# Shaping a nanobody against a bacterial thioesterase domain-containing protein

The starting design is a 117-residue nanobody that sits against the β-strands and adjoining loops of its target, a bacterial thioesterase domain-containing protein.

Target sequence: MLTDKEKLKLLETHKPPCLDTLKGRATQLNSEKQTVIMEFDAVPEFCHSEAQIVQGGFITGMMDTCMAHLLIALLDFKFNPMSLDINVSFLAPAHPGILVAEAKILRIGKSIAFLSSTLSQGEKLVATSTSTIKLIPRL

Starting nanobody: EVQLVESGGGLVQPGGSLTLSCAASGFDVENAIVAWYRQAPGKKRELVAFILRFGSAVYMDSVKGRFTISRDNAKNSVYLQMNSLRAEDTAVYYCAAHDLNTLRRSWGQGTLVTVSS

Structure prediction before any mutation:
């Protein structure tokens, strides 16, 4: 049975290539609260305009990755999450710099999980999301 | 009416400890991102730590390991425990909240922390 610290190490060791592109990493895991924190170093290349506003697709990818990482860790790396949907509300612009995603389990069933995430820059709430995720056993 | 009231500031010697409180009214801290900022004389206001909707805490590098942010939903309050204080921690400390339901951002009036021999 792995500790949260050991699970964080495994998440880093087995991180997908897209996480390097997003410049992200998992920094905190709390199995009791069923939450994870991921941090992302948003660079100007993530922006869609001269106003240096991070494009919504990158914001969405950050939150999607965060929810997937939570499931992978909480289910002991025995399942591959497959997102069936992701619903995002964009509430404020984000700029280059550190973005922080927090994800939480809303409900977890036998083959389907429901998760929520927020993304912030400092205390400013940038976006919220929900996702329905299919749990695919690893064989 | 939304209000944030900071308390607990004062004079403390280097290496000492201090606990700041931020009491909220007009919204639930459980449904907000709550942060501590500080502003030293002649400097810009800077983020110190924040507590996210689901209770996770995030710390800036300058205070990591020395400060702890916590939330008490029953008292509708957020706290900043400051240990191993240094002269560079001297500042006015502000509580700020971003309410998820209204999307409004609110600030307290600040509480002065002075770290001096």
């Amino acid at each position: 049975m792995l500790t949260d610290k050991e699970k964080l190490k495994l998440l880093e060791t087995h991180k997908p290539p897209c996480l390097d592109t997003l410049k992200g990493r998992a920094t905190q895991l709390n199995s009791e609260k069923q939450t994870v924190i991921m941090e992302f170093d948003a660079v100007p290349e993530f922006c869609h305009s001269e106003a240096q506003i991070v494009q919504g697709g990158f914001i969405t990818g950050m939150m999607d990755t965060c929810m997937a990482h939570l499931l992978i860790a909480l289910l002991d790396f025995k399942f591959n999450p497959m997102s069936l949907d992701i619903n995002v509300s964009f509430l404020a612009p984000a700029h280059p710099g550190i973005l922080v995603a927090e994800a939480k389990i809303l409900r977890i069933g036998k083959s389907i999980a429901f998760l929520s995430s927020t993304l912030s820059q400092g205390e400013k709430l940038v976006a919220t999301s929900t996702s329905t995720i299919k749990l695919i056993p690893r064989l | 009416e939304v209000q944030l009231v900071e308390s607990g500031g004062g004079l403390v010697q280097p290496g000492g400890s201090l606990t700041l409180s931020c009491a909220a009214s007009g919204f639930d801290v459980e449904n907000a991102i709550v942060a501590w900022y500080r502003q030293a004389p002649g400097k810009k206001r800077e983020l110190v730590a924040f507590i996210l909707r689901f209770g996770s805490a995030v710390y800036m590098d300058s205070v990591k390991g020395r400060f702890t942010i916590s939330r008490d939903n029953a008292k509708n309050s957020v706290y900043l425990q400051m240990n191993s204080l240094r002269a560079e921690d001297t500042a006015v400390y502000y509580c700020a909240a971003h309410d998820l339901n209204t999307l409004r951002r609110s600030w307290g009036q600040g509480t002065l922390v002075t770290v001096s021999s």

The nanobody's second complementarity-determining region, CDR2, lies along the strand carrying target Glu102 and forms hydrogen bonds to that residue. Nearby, target Glu123 projects from a loop, taking a hydrogen bond from the binder's framework residue Tyr37 and forming a salt bridge with binder Arg105. Side chains from CDR1 and CDR3 gather around target Leu125.

All structures here are modelled, and every effect on binding comes from a computed interface score rather than a measurement. Each mutant is made from, and compared with, the best design so far, called the baseline.

## Contacts around target Glu102 and Leu125

The first mutant carries p.Ser56Tyr in CDR2. Binder Ser56 rests against target Ile37 and Glu102, and hydrogen-bonds to the glutamate through both backbone and side chain. The mutant is inferior by the score. Its position on the target cannot be predicted reliably, but a phenol ring probably neither fits the serine's space nor puts its hydroxyl in the same place.

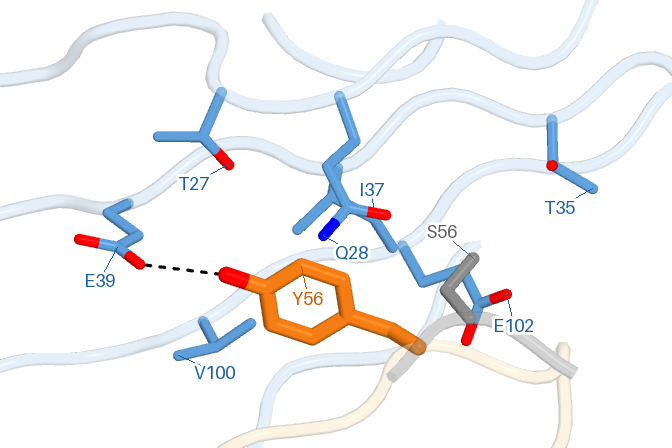
Binder p.Ser56Tyr, with the old side chain in gray, the new one in orange, and target residues including Ile37 and Glu102 in blue. Throughout, dashed lines are the polar contacts of just the one model drawn; the description keeps to bonds found in a majority of the models.

In CDR3, p.His98Glu replaces a histidine that lies along target Glu123, Lys124 and Leu125 and hydrogen-bonds to the backbone of Glu123 and Leu125. By the score, the result is inferior to the baseline. No dependable model of the complex emerges. A carboxylate cannot donate a hydrogen bond as histidine can, and it may also be repelled by target Glu123.

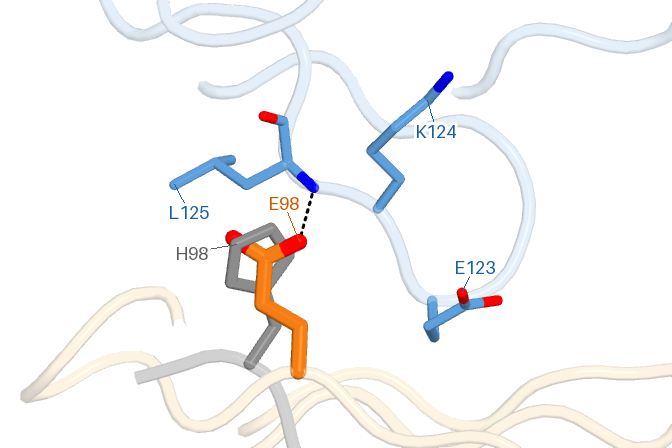
Binder p.His98Glu beside target Glu123, Lys124 and Leu125.

The CDR1 substitution p.Ile33Val shortens a side chain that touches target Glu123 and Leu125. This mutant is superior by the score and becomes the baseline. Valine keeps both contacts, and binder Phe50 now meets target Val100. Removing one carbon while keeping the β-branched shape may let the surfaces settle closer together.

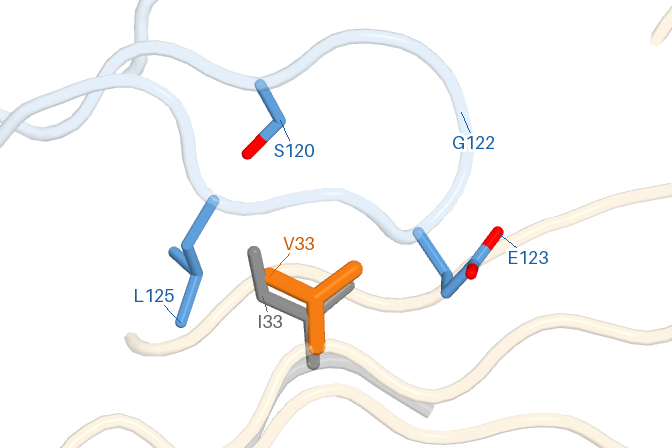
Binder p.Ile33Val with target Ser120, Gly122, Glu123 and Leu125.

Binder Asp99, changed in p.Asp99Leu, only grazes target Leu125. The score rates the mutant far inferior. Its placement is uncertain, and so marginal a contact does not explain the loss. The aspartate may help maintain the shape of CDR3.

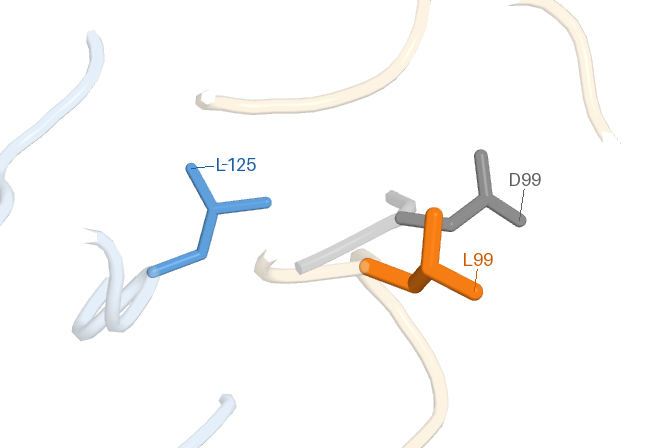
Binder p.Asp99Leu overlaid on the baseline pose, near target Leu125.

With p.Val58Leu, a carbon is added to a CDR2 residue at the fringe of target Gln28, Glu39 and Val100. The mutant is far inferior by the score, and no trustworthy pose is found. Leucine may reach too far, or the binder's strand may depend on a β-branched residue; the contacts do not settle the question.

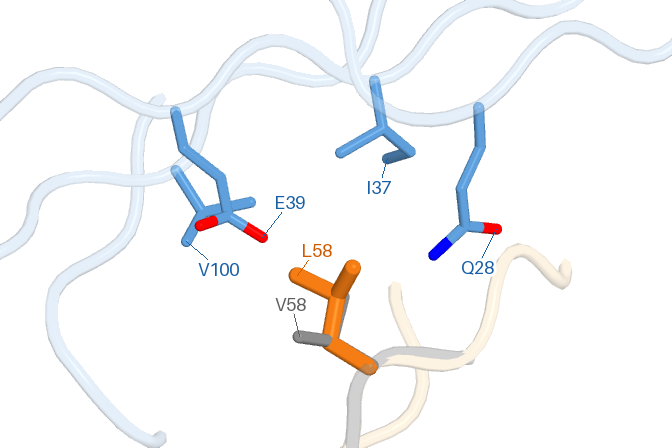
Binder p.Val58Leu overlaid on the baseline pose, with target Gln28, Ile37, Glu39 and Val100.

The substitution p.His98Trp returns to the histidine, which in this baseline still lies against target Glu123 through Leu125 and hydrogen-bonds to the Leu125 backbone. Tryptophan proves greatly inferior by the score. Its contacts cannot be assigned, though the indole is probably too bulky to preserve that bond. Together with the glutamate mutant, this suggests that both the size and the bonding pattern of histidine matter.

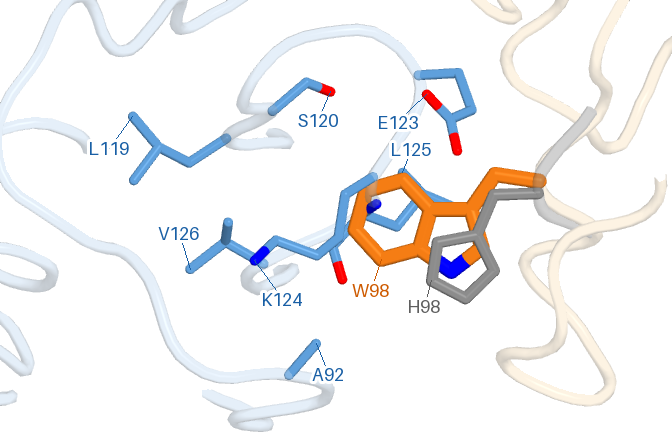
Binder p.His98Trp overlaid on the baseline pose, among target residues including Glu123, Lys124 and Leu125.

In p.Val33Leu, the valine touching target Glu123 and Leu125 gives way to an isomer of the original isoleucine. By the score, this mutant is far inferior. It has no well-defined pose. Since isoleucine is accommodated, shape is a likelier cause than volume alone: leucine branches farther from the backbone, where it may crowd the target loop.

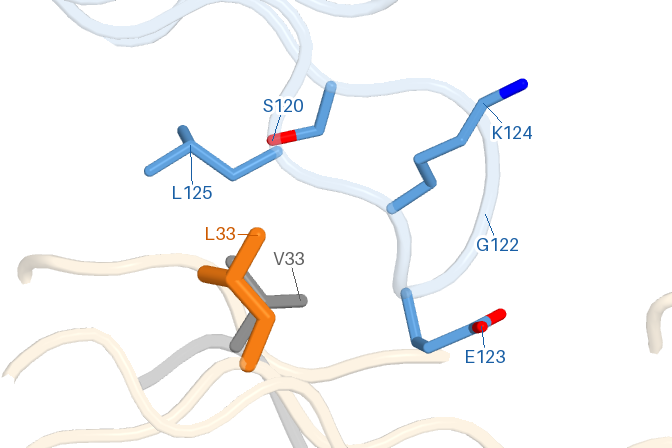
Binder p.Val33Leu facing target Ser120 and Gly122 through Leu125.

The mutant p.Ser56Lys puts a positive charge in place of the serine that contacts target Ile37 and hydrogen-bonds to Glu102. It is inferior by a wide margin in score, and its binding geometry is unresolved. Although lysine can pair with glutamate, both replacements at this position point to a tight space suited to a short hydrogen-bonding side chain.

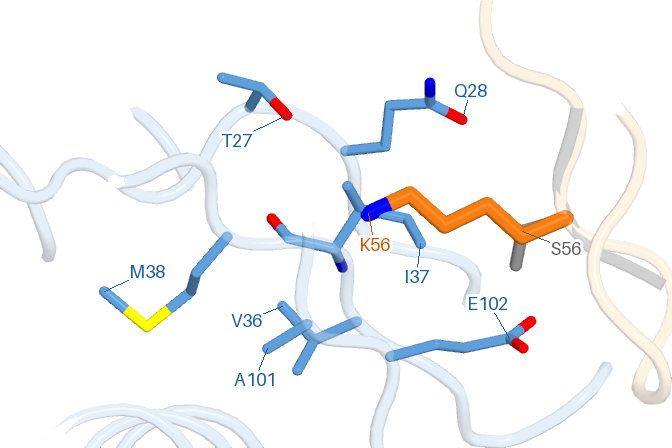
Binder p.Ser56Lys overlaid on the baseline pose, near target Gln28, Ile37 and Glu102.

## The target's strands and the turn at Gly122

Binder Arg53 makes only glancing contact with target Glu102 and Thr118 in the current baseline, and p.Arg53Leu makes it shorter and nonpolar. The mutant is superior by the score, so Leu53 is carried forward with Val33. The leucine lies against target Thr118 and Leu125 and makes a backbone hydrogen bond to Glu102, while binder Phe54 gains contact with target Ser117 and Thr118. A compact hydrophobic group appears to seat this part of CDR2 more fully on the strands.

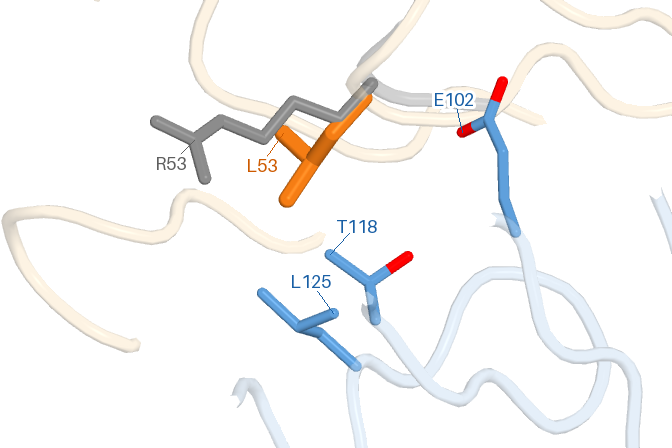
Binder p.Arg53Leu with target Glu102, Thr118 and Leu125.

At the start of CDR2, p.Phe50His exchanges a ring that rests on target Val100 for a smaller, polar one. The score finds this superior, and His50 joins the baseline. Histidine keeps the Val100 contact, touches target Gly122 and hydrogen-bonds to its backbone. Binder Tyr37 gains a bond to the backbone of target Glu123, although binder His98 no longer packs against that residue. The benefit probably comes from satisfying exposed backbone groups in the turn.

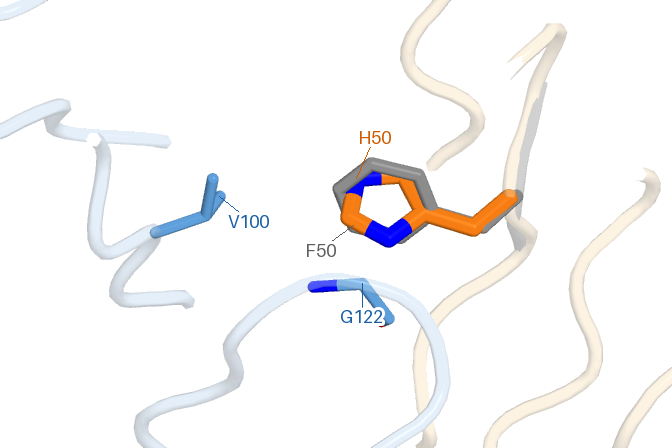
Binder p.Phe50His beside target Val100 and Gly122.

The substitution p.Leu52Asn places an amide where leucine leans on target Glu102. This mutant is far inferior by the score and cannot be positioned with confidence. Asparagine has a broadly similar outline, so the loss may reflect a need for leucine's nonpolar surface, even next to a charged residue.

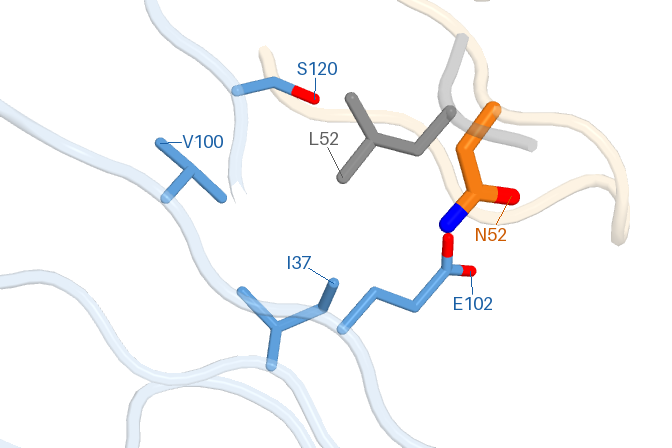
Binder p.Leu52Asn overlaid on the baseline pose, with target Ile37, Val100, Glu102 and Ser120.

An aromatic ring enters CDR1 with p.Val33Tyr, replacing the valine against target Glu123 and Leu125. The outcome is far inferior by the score. No reliable complex is predicted, but the series at this position suggests a confined site that suits valine, admits isoleucine and lacks room for leucine or tyrosine.

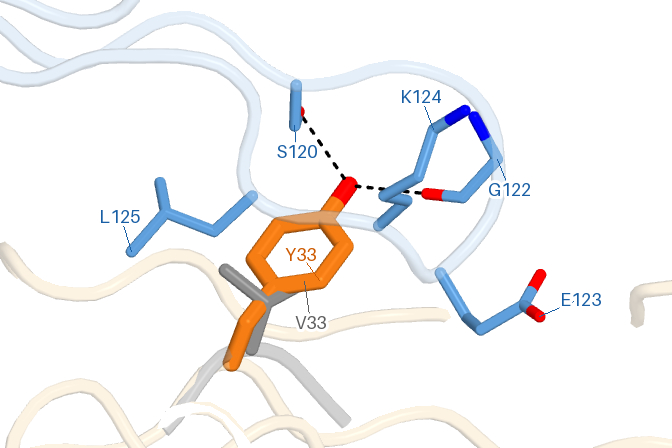
Binder p.Val33Tyr facing target Ser120 and Gly122 through Leu125.

Binder Phe54, replaced in p.Phe54Pro, spans target Glu102 through Lys104 and Ser116 through Thr118, and makes a backbone hydrogen bond to Glu102. By the score, proline is greatly inferior. The resulting arrangement is uncertain. Proline removes the broad ring, lacks a backbone NH and restricts the loop's conformation, and any of these could contribute.

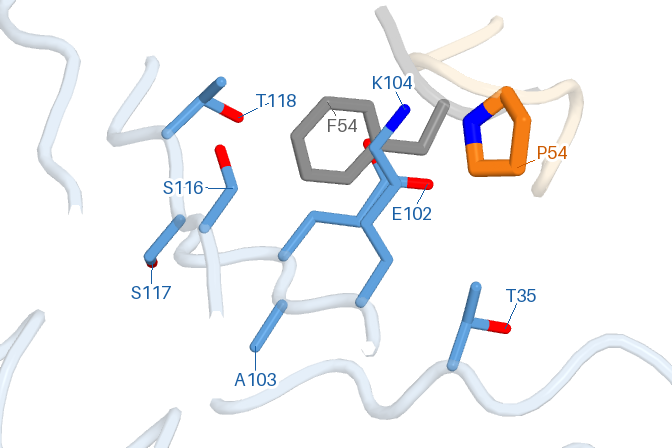
Binder p.Phe54Pro overlaid on the baseline pose, over target Glu102 through Lys104 and Ser116 through Thr118.

## CDR3 beside target Glu123 and Leu125

The mutant p.Ala97Lys lengthens a residue that only brushes target Glu123. It is far inferior by the score. The lysine also stays at the edge of Glu123 and forms no salt bridge. Binder His98 and Arg105 gain packing against that glutamate, and binder Leu100 reaches target Leu91. However, binder Tyr37 loses its bond to the Glu123 backbone, and His98 loses both its packing and its hydrogen bond with target Leu125. The long side chain seems to shift CDR3, trading well-placed interactions for less useful ones.

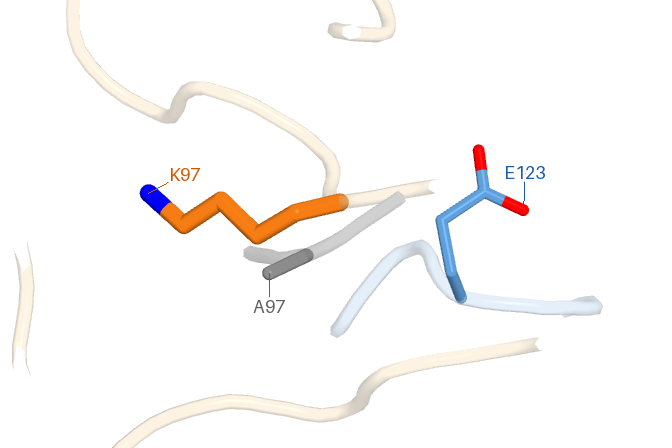
Binder p.Ala97Lys near target Glu123.

Farther along CDR3, p.Leu100Lys puts a lysine where binder Leu100 touches target Leu125. This mutant is superior by the score, and Lys100 is kept alongside Val33, His50 and Leu53. The Leu125 contact persists, while in CDR2 the backbones of binder Leu53 and Gly55 pick up hydrogen bonds to target Glu102. Lysine's methylene groups may supply the packing while its charge faces solvent, though the local contacts do not explain the change in CDR2.

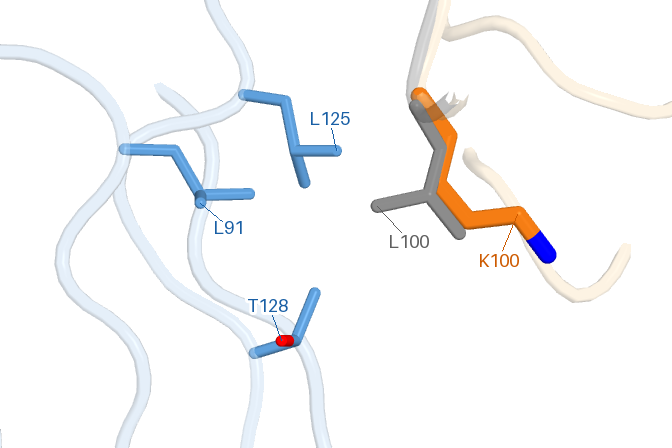
Binder p.Leu100Lys with target Leu91, Leu125 and Thr128.

## CDR2 over target Val100 and Glu102

In p.Leu52Arg, the leucine lying against target Glu102 becomes a residue of opposite charge to that glutamate. The score places the mutant far below the baseline. With no credible pose, there is no evidence of a salt bridge. As with asparagine, a polar group is probably a poor substitute for leucine's hydrophobic packing.

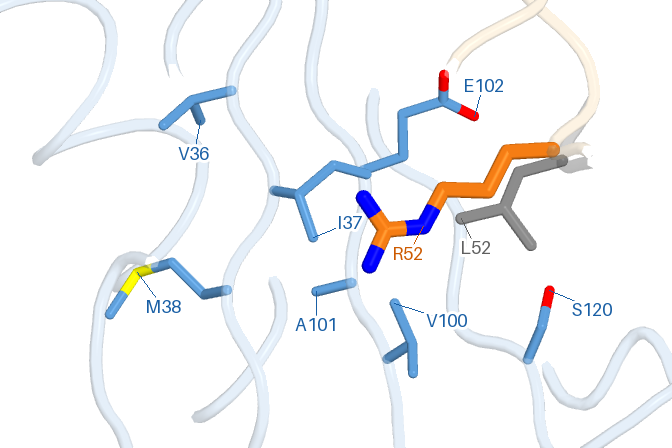
Binder p.Leu52Arg overlaid on the baseline pose, near target Ile37, Val100, Glu102 and Ser120.

The substitution p.His50Lys replaces the histidine that contacts target Val100 and Gly122 and bonds to the Gly122 backbone. The two designs are about equivalent by the score, so His50 stays. Lysine preserves the Val100 contact and the Gly122 bond, and adds a hydrogen bond to target Ser120. Binder Leu53 regains contact with target Leu125, but neither binder Leu47 nor residue 50 now packs against Gly122. These changes may cancel, and the shared bond to Gly122 suggests that a donor is what this position needs.

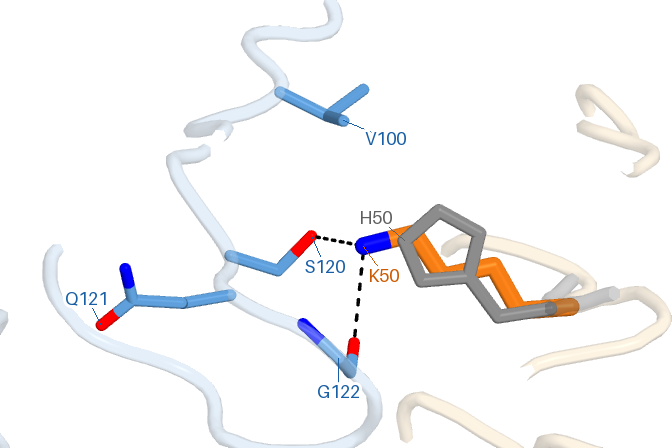
Binder p.His50Lys with target Val100, Ser120, Gln121 and Gly122.

With p.Gly55Val, a side chain is added to a glycine whose backbone hydrogen-bonds to target Glu102. The mutant is inferior by the score, and glycine is retained. Valine loses the bond and only skims Glu102, although binder Leu53 gains contact with target Leu125. The CDR2 turn probably uses a backbone conformation that is easier for glycine than for a β-branched residue.

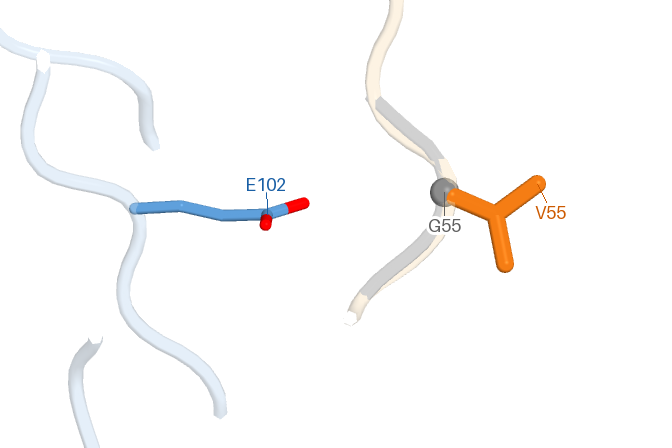
Binder p.Gly55Val beside target Glu102.

## The interface as a whole

The best design in the series is p.Ile33Val/p.Phe50His/p.Arg53Leu/p.Leu100Lys. It is far superior to the starting nanobody by the score, and its interface is predicted with confidence.

Final nanobody: EVQLVESGGGLVQPGGSLTLSCAASGFDVENAVVAWYRQAPGKKRELVAHILLFGSAVYMDSVKGRFTISRDNAKNSVYLQMNSLRAEDTAVYYCAAHDKNTLRRSWGQGTLVTVSS

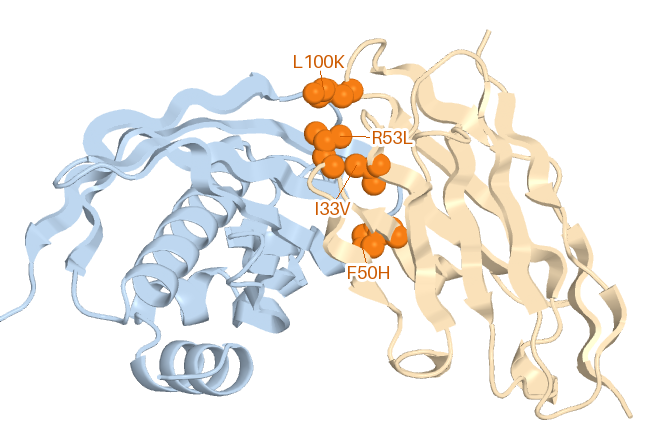
The final complex, with the target in pale blue, the binder in pale orange, and side chains that differ from the start as orange spheres.

Around target Glu102, the predictions favor a CDR2 that offers backbone hydrogen bonds and a short polar side chain, with nonpolar packing on either side. On the binder, this means glycine at 55, serine at 56, leucines at 52 and 53, and a broad ring at 54 to span the strands.

Along target Gly122 through Leu125, they favor a close fit and hydrogen bonds to the target's backbone. Binder position 33 does best with a small β-branched residue, 50 with a donor such as histidine or lysine, and 98 with histidine, while lysine is preferred to leucine at 100. Binder Tyr37 and Arg105 engage target Glu123 in the models, although no mutant tests them directly.

The predictions disfavor added bulk at binder positions 33, 55, 56, 58, 97 and 98, polar residues at 52, proline at 54, glutamate at 98 and leucine in place of Asp99. They also argue against adding a positive charge merely because a target glutamate is close, as at binder positions 52, 56 and 97, and against assuming that a residue with little target contact is free to change.